User: How does this antibody Fv sit on its target, the protein with UniProt accession B9LUV3?

Target: MVSLGLVVARFNDSVTEPMAEAAREAATDRDAVIVDEVSVPGAYDSPLAADRLARRDDVDAVAVVGAIVTGDTDHDHVIASATADKLTQVSLDRDTPVTFGVSGPGMSGAEARERIDKGADAAEAAIDLADELD

Starting design: VH: QVQLVQSGAEVKKPGASVKVSCKGSGYTFTKYWMHWVRQAPGQRLEWIGEIYPGDSDTYYNQKFKGRVTLTVDISASTAYMELSSLRSEDTAVYYCARGRWVYHTGSYMDVWGQGTLVTVSS VL: DVVMTQSPLSLPVTPGEPASISCRSSQSLLYSRGNTYLSWYLQKPGQSPQLLIYGISNRFSGVPDRFSGSGSGTDFTLKISRVEAEDVGVYYCMQGTHQPYTFGQGTKVEIK

The predicted pose of the binder on its target:
Amino acid sequence: MVSLGLVVARFNDSVTEPMAEAAREAATDRDAVIVDEVSVPGAYDSPLAADRLARRDDVDAVAVVGAIVTGDTDHDHVIASATADKLTQVSLDRDTPVTFGVSGPGMSGAEARERIDKGADAAEAAIDLADELD
Amino acid sequence: QVQLVQSGAEVKKPGASVKVSCKGSGYTFTKYWMHWVRQAPGQRLEWIGEIYPGDSDTYYNQKFKGRVTLTVDISASTAYMELSSLRSEDTAVYYCARGRWVYHTGSYMDVWGQGTLVTVSS
Amino acid sequence: DVVMTQSPLSLPVTPGEPASISCRSSQSLLYSRGNTYLSWYLQKPGQSPQLLIYGISNRFSGVPDRFSGSGSGTDFTLKISRVEAEDVGVYYCMQGTHQPYTFGQGTKVEIK
Repeated sequence: MVSLGLVVARFNDSVTEPMAEAAREAATDRDAVIVDEVSVPGAYDSPLAADRLARRDDVDAVAVVGAIVTGDTDHDHVIASATADKLTQVSLDRDTPVTFGVSGPGMSGAEARERIDKGADAAEAAIDLADELD
Repeated sequence: QVQLVQSGAEVKKPGASVKVSCKGSGYTFTKYWMHWVRQAPGQRLEWIGEIYPGDSDTYYNQKFKGRVTLTVDISASTAYMELSSLRSEDTAVYYCARGRWVYHTGSYMDVWGQGTLVTVSS
Repeated sequence: DVVMTQSPLSLPVTPGEPASISCRSSQSLLYSRGNTYLSWYLQKPGQSPQLLIYGISNRFSGVPDRFSGSGSGTDFTLKISRVEAEDVGVYYCMQGTHQPYTFGQGTKVEIK
């Protein structure tokens, strides 16, 4: 049974709250347990929270859900890349899977709802990595 | 005790605009979607769009995109639907409806306003 | 747009008897991972619509247990096990899987 830490960014909670719900359901469906959940202001703040969770003996993997949304700007892409880079570094430093479910800007209504599934995908990937690399 | 109270009936000429208000009470306004739905006389319900007051995320039925604008005033717990370039076929009762999007069950509209009749005639 | 087709469009009933309303979608309403977004509403004469059922089969708070929903894919059913006088009105199904969200034509239930 995999024990997960979950990090949820509050920015754009019309998307990130449903993404977190999807992640929790995916964990339950896989017989995994979320042992702690940390809320952060935005996705850029998630690496510290992920590091704190990944340090715990009772955490096998960390899933991060967040949205990097606002007009089409180079800043959004820089933030997404920097966040992903630091989360990868946390994963390597802690020898603990850290996955990042993020949605991007500029989507249709149908495409926007696809962002929600990325929360489930992040949780499943974290569980798969914890099982595979154990 | 959750209530949605809409502005009164409007009579408009073709080409004009209308702005319908919907004041919510009894709940945390920023944590629920506000939908807009209309019903022309003798016709089925038609979804116009939705807005999330917490972050202003907004989705429109493409049929109305370009003519409809959904906005909110969080301090007044009030949502607005503005429809421009009105035509006679826009004559309908316009409803606001509160909802959540839940991953397991999707979107549903649990509390509805009383409706606002908009009549477009020359 | 996803077309929702209800049958029958008019349903005269005798109080105490069962009623059944069919709703068919032009596309699968399966979103992902088994989630299917179909809801049912009742519009009583002169009133706004009210939610009865969401997520195919979940009764909304305060809805009597004589109402039940079922179905999958493209075919869905609302059942009323024993119709009461207060159940008269127009019943609508709505799909929430594909934007724009779309409603069926309505089924008018009335006492014969």

Expert: All structures and outcomes here are computed predictions, with nothing measured in a lab. HC and LC mark the antibody's heavy and light chains, each numbered sequentially.

HC K31 forms a salt bridge with target D13, while HC W33, Y52, D55 and D57 surround target S14. In CDR-H3, HC W101 and Y103 lie against a helical surface that includes target P18, A22 and I116. Both chains meet target R113 and D117, and LC R33 pairs with target D121 and E124.

User: What do HC D55N and LC R33K do?

Expert: The pair ranks worse, so the starting design remains the template. HC N55 removes a negative charge near target D13 but loses a hydrogen bond to the target S14 backbone. LC K33 keeps arginine's salt bridges. Either change could be responsible.

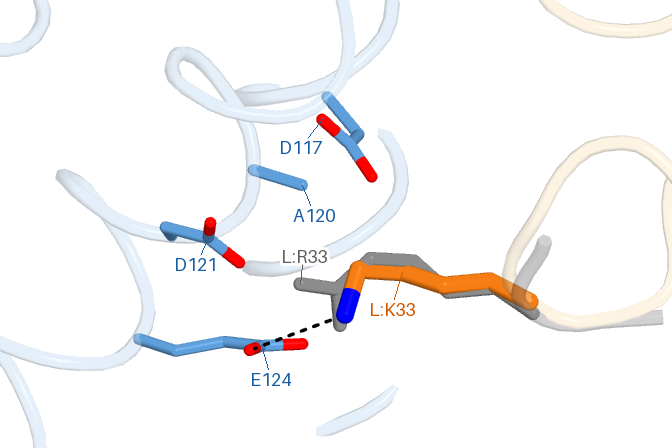
LC R33K is shown near target D121 and E124, with the old side chain gray, the new one orange and target residues blue. Each close-up shows one of several predicted models, with close polar atoms joined by dashes; the text goes by what most predictions agree on, which may be fewer bonds.

User: How about HC G54Y, HC H104K and LC Q99Y?

Expert: The calculation strongly disfavors this set, and it is dropped. The antibody cannot be placed reliably, so contacts offer no explanation. HC G54 has no stable target contact in the template, but its loop may need glycine's small size or flexibility.

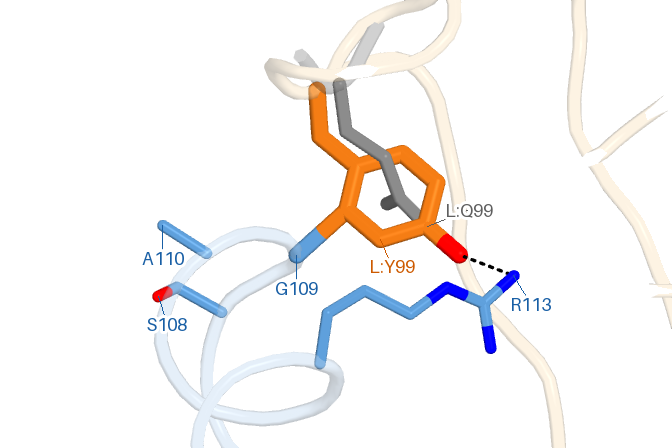
LC Q99Y is shown near target G109 and R113.

User: And LC Y31H with LC Q99Y?

Expert: This ranks slightly worse and is not kept. LC Y99 rests on target G109 and hydrogen-bonds to target R113, both of which glutamine only grazes. The smaller LC H31, however, loses tyrosine's bond to the target R113 backbone and its packing on target D117, perhaps outweighing that gain.

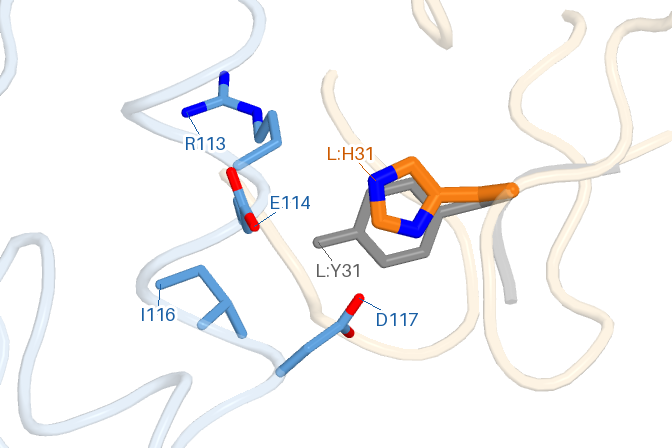
LC Y31H is shown beside target R113 and D117.

User: What happens with HC D57E, HC H104K and LC Q99Y?

Expert: Together they are expected to enhance affinity, and all enter the template. The longer HC E57 trades a hydrogen bond with target S14 for a salt bridge with target R115. LC Y99 lays its ring against target G109 and R113, while HC K104 largely gives up histidine's contact with target E25. No single change can take the credit.

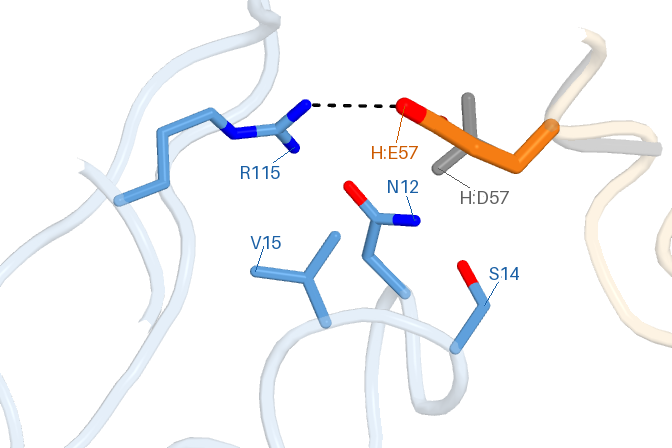
HC D57E is shown with target S14 and R115.

User: What about HC E57D with LC Y31W?

Expert: The ranking hardly moves, and the template stands. HC D57 leaves target R115 and returns to target S14. LC W31 keeps a hydrogen bond to target D117 and adds packing on target E114, but loses the bond to the target R113 backbone.

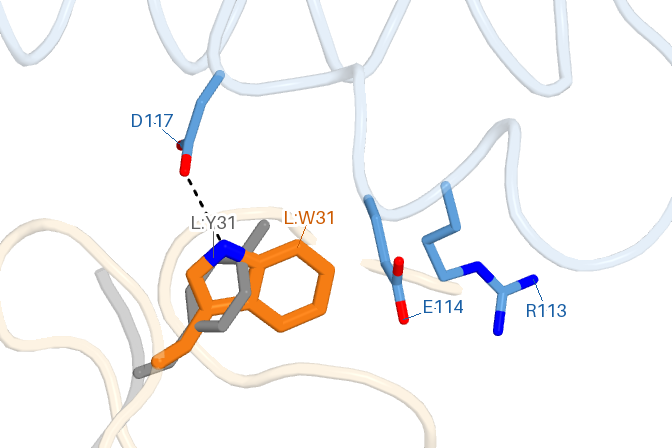
LC Y31W is shown with target R113, E114 and D117.

User: And HC E57D with LC N35K and LC R59T?

Expert: These are predicted to be harmless, though they are not adopted. HC D57 again gives up the bridge to target R115, while LC K35 gains one to target E25, possibly compensating. LC position 59 has no lasting target contact with either side chain.

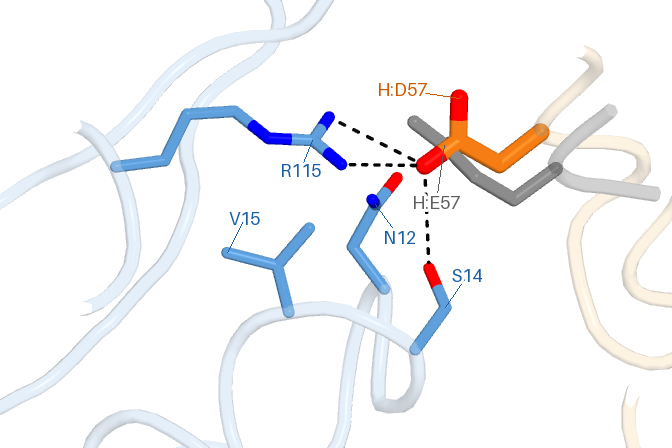
HC E57D is shown near target S14 and R115.

User: Suppose HC E57D comes with HC G99D and HC V102T?

Expert: That design ranks worse and is set aside. HC D57 swaps partners as before, HC T102 only brushes target E21, as valine does, and HC D99 makes no stable contact. Since HC E57D is tolerated in earlier rounds, the cost may lie within CDR-H3, perhaps from replacing glycine with a charged residue.

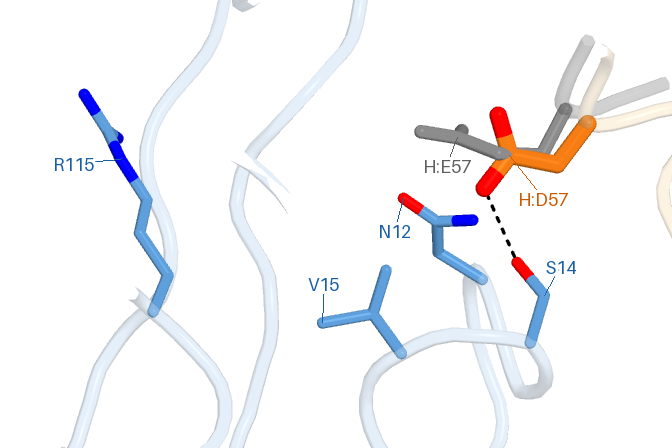
HC E57D is shown among target N12, S14, V15 and R115.

User: What does HC Y103M do alone?

Expert: It is predicted to be harmful, so tyrosine stays. HC Y103 spreads across target E21, A22, E25 and I116, hydrogen-bonding to target D117 and, through its own backbone, to target E21. Methionine retains some packing but neither bond, suggesting that this site suits a broad ring with a polar tip.

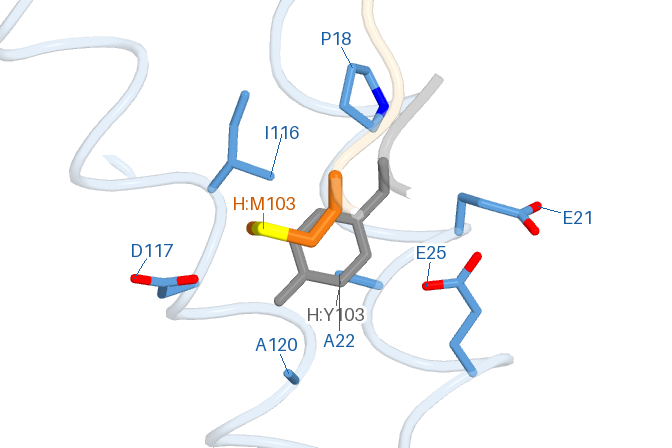
HC Y103M is shown with target E21, A22, I116 and D117.

User: How do LC Y31W and LC G96S fare?

Expert: They are slightly favored by the calculation, and both join the template. LC W31 shifts its packing to target E114 and keeps the hydrogen bond to target D117. Both positions lose hydrogen bonds to target R113, so the contacts do not explain the small gain.

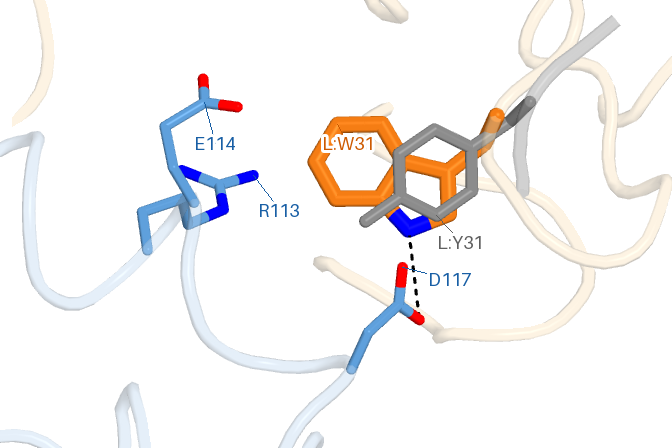
LC Y31W is shown beside target R113, E114 and D117.

User: What about HC V102T with the reversals LC W31Y and LC S96G?

Expert: This ranks about level with the template, which is retained. LC Y31 recovers its bond to the target R113 backbone, LC G96 makes no lasting contact, and HC T102 still only skims target E21. The preceding round's advantage therefore looks marginal.

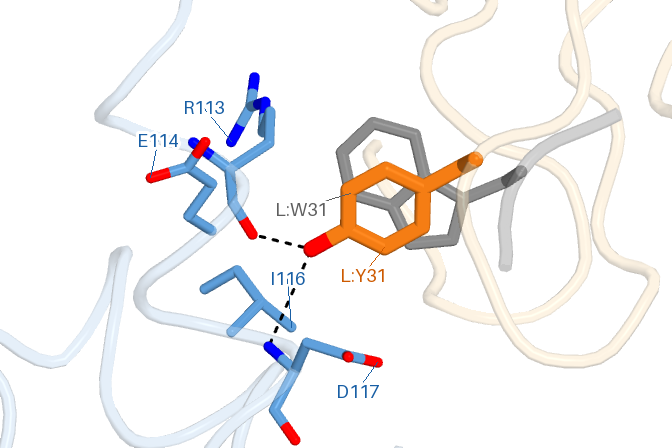
LC W31Y is shown near target R113 and D117.

User: And HC R100K with LC N35K?

Expert: The calculation shows no clear preference, so neither is kept. HC position 100 has no stable target contact either way. LC K35 reaches target E25, unlike asparagine, while LC Y99 loses a hydrogen bond to target R113. An added salt bridge need not improve a design.

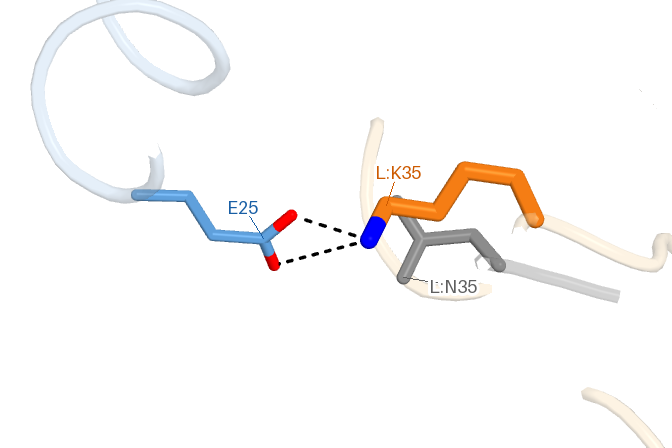
LC N35K is shown with target E25.

User: What does HC Y103L do?

Expert: Leucine is expected to reduce affinity, and the template keeps tyrosine. HC L103 touches target A22 and D117 but loses the hydrogen bonds and the packing on target E21, E25 and I116. As with methionine, hydrophobic bulk alone seems insufficient.

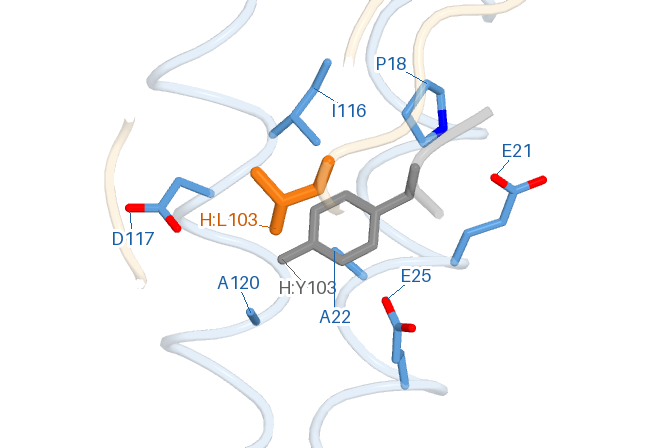
HC Y103L is shown with target E21, A22, E25, I116 and D117.

User: How about LC W31Y with LC R59T?

Expert: Predicted affinity is essentially unchanged, and the template stays. LC Y31 packs against target R113 and D117 instead of target E114, while LC T59 remains out of contact. Either large aromatic residue appears acceptable at LC position 31.

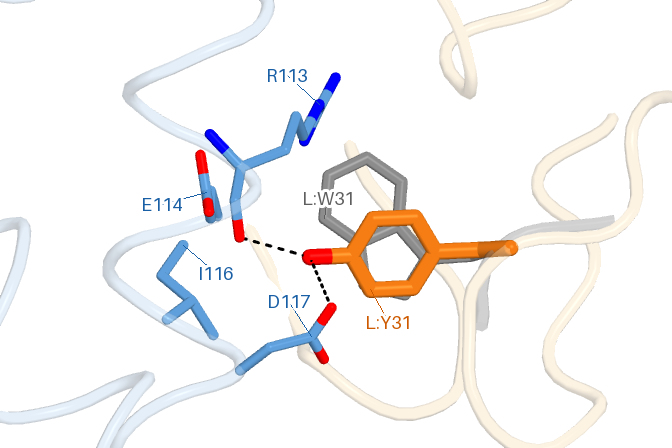
LC W31Y is shown among target R113, E114 and D117.

User: What comes of HC V102T, LC N35K and LC R59T?

Expert: They rank about the same and are not carried forward. LC K35 again pairs with target E25, and neither threonine adds a contact. Target R113 gains a hydrogen bond from the LC S96 backbone but loses the one from LC Y99.

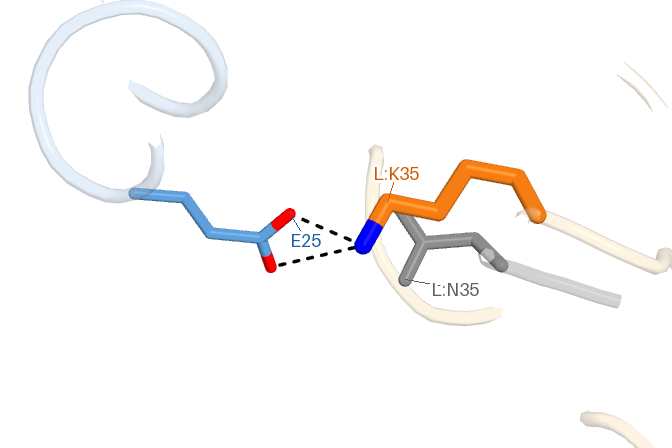
LC N35K is shown near target E25.

User: And HC R100K, HC V102T, LC N35K and LC R59T together?

Expert: This combination is predicted to be helpful and becomes the template. LC K35 bridges to target E25, and the LC S96 backbone bonds to target R113, this time without LC Y99 losing its bond. The other changed residues have little or no target contact. Only HC R100K separates this from the previous round, yet it brings no gain with LC N35K alone, so the benefit seems to depend on the combination.

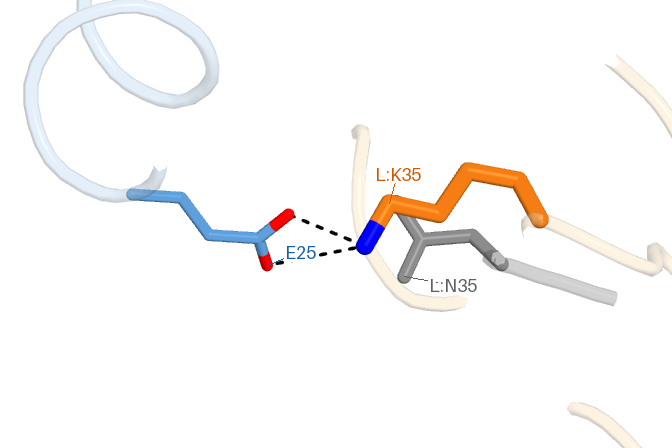
LC N35K is shown beside target E25.

User: Which design is best overall?

Expert: It is that template, which ranks far better than the start and has a confidently predicted interface. It carries HC D57E, R100K, V102T and H104K, plus LC Y31W, N35K, R59T, G96S and Q99Y.

Final design: VH: QVQLVQSGAEVKKPGASVKVSCKGSGYTFTKYWMHWVRQAPGQRLEWIGEIYPGDSETYYNQKFKGRVTLTVDISASTAYMELSSLRSEDTAVYYCARGKWTYKTGSYMDVWGQGTLVTVSS VL: DVVMTQSPLSLPVTPGEPASISCRSSQSLLWSRGKTYLSWYLQKPGQSPQLLIYGISNTFSGVPDRFSGSGSGTDFTLKISRVEAEDVGVYYCMQSTHYPYTFGQGTKVEIK

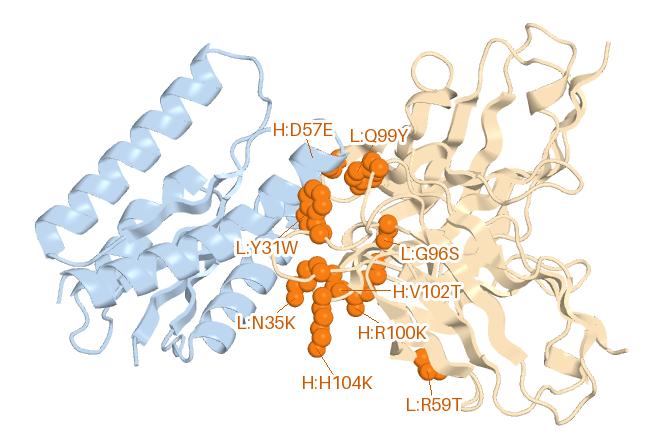
The whole final complex is shown with the target pale blue, the binder pale orange and side chains that differ from the start as orange spheres.

User: What does this target want from a binder?

Expert: The predictions favor an aromatic center edged with complementary charges. The clearest preference is tyrosine at HC 103, combining broad packing with a hydrogen bond to target D117. Around target R113 sit HC W101, which is never varied, LC Y99, and tryptophan or tyrosine at LC 31.

At the edges, HC K31 pairs with target D13, LC R33 with target D121 and E124, LC K35 with target E25, and HC E57 with target R115. The last two are favored only within combinations, and aspartate can also serve at HC 57.

The predictions argue against methionine or leucine at HC 103. With less certainty, because these changes come only in groups, they also discourage HC G54Y, HC G99D, LC Y31H, and HC D55N paired with LC R33K.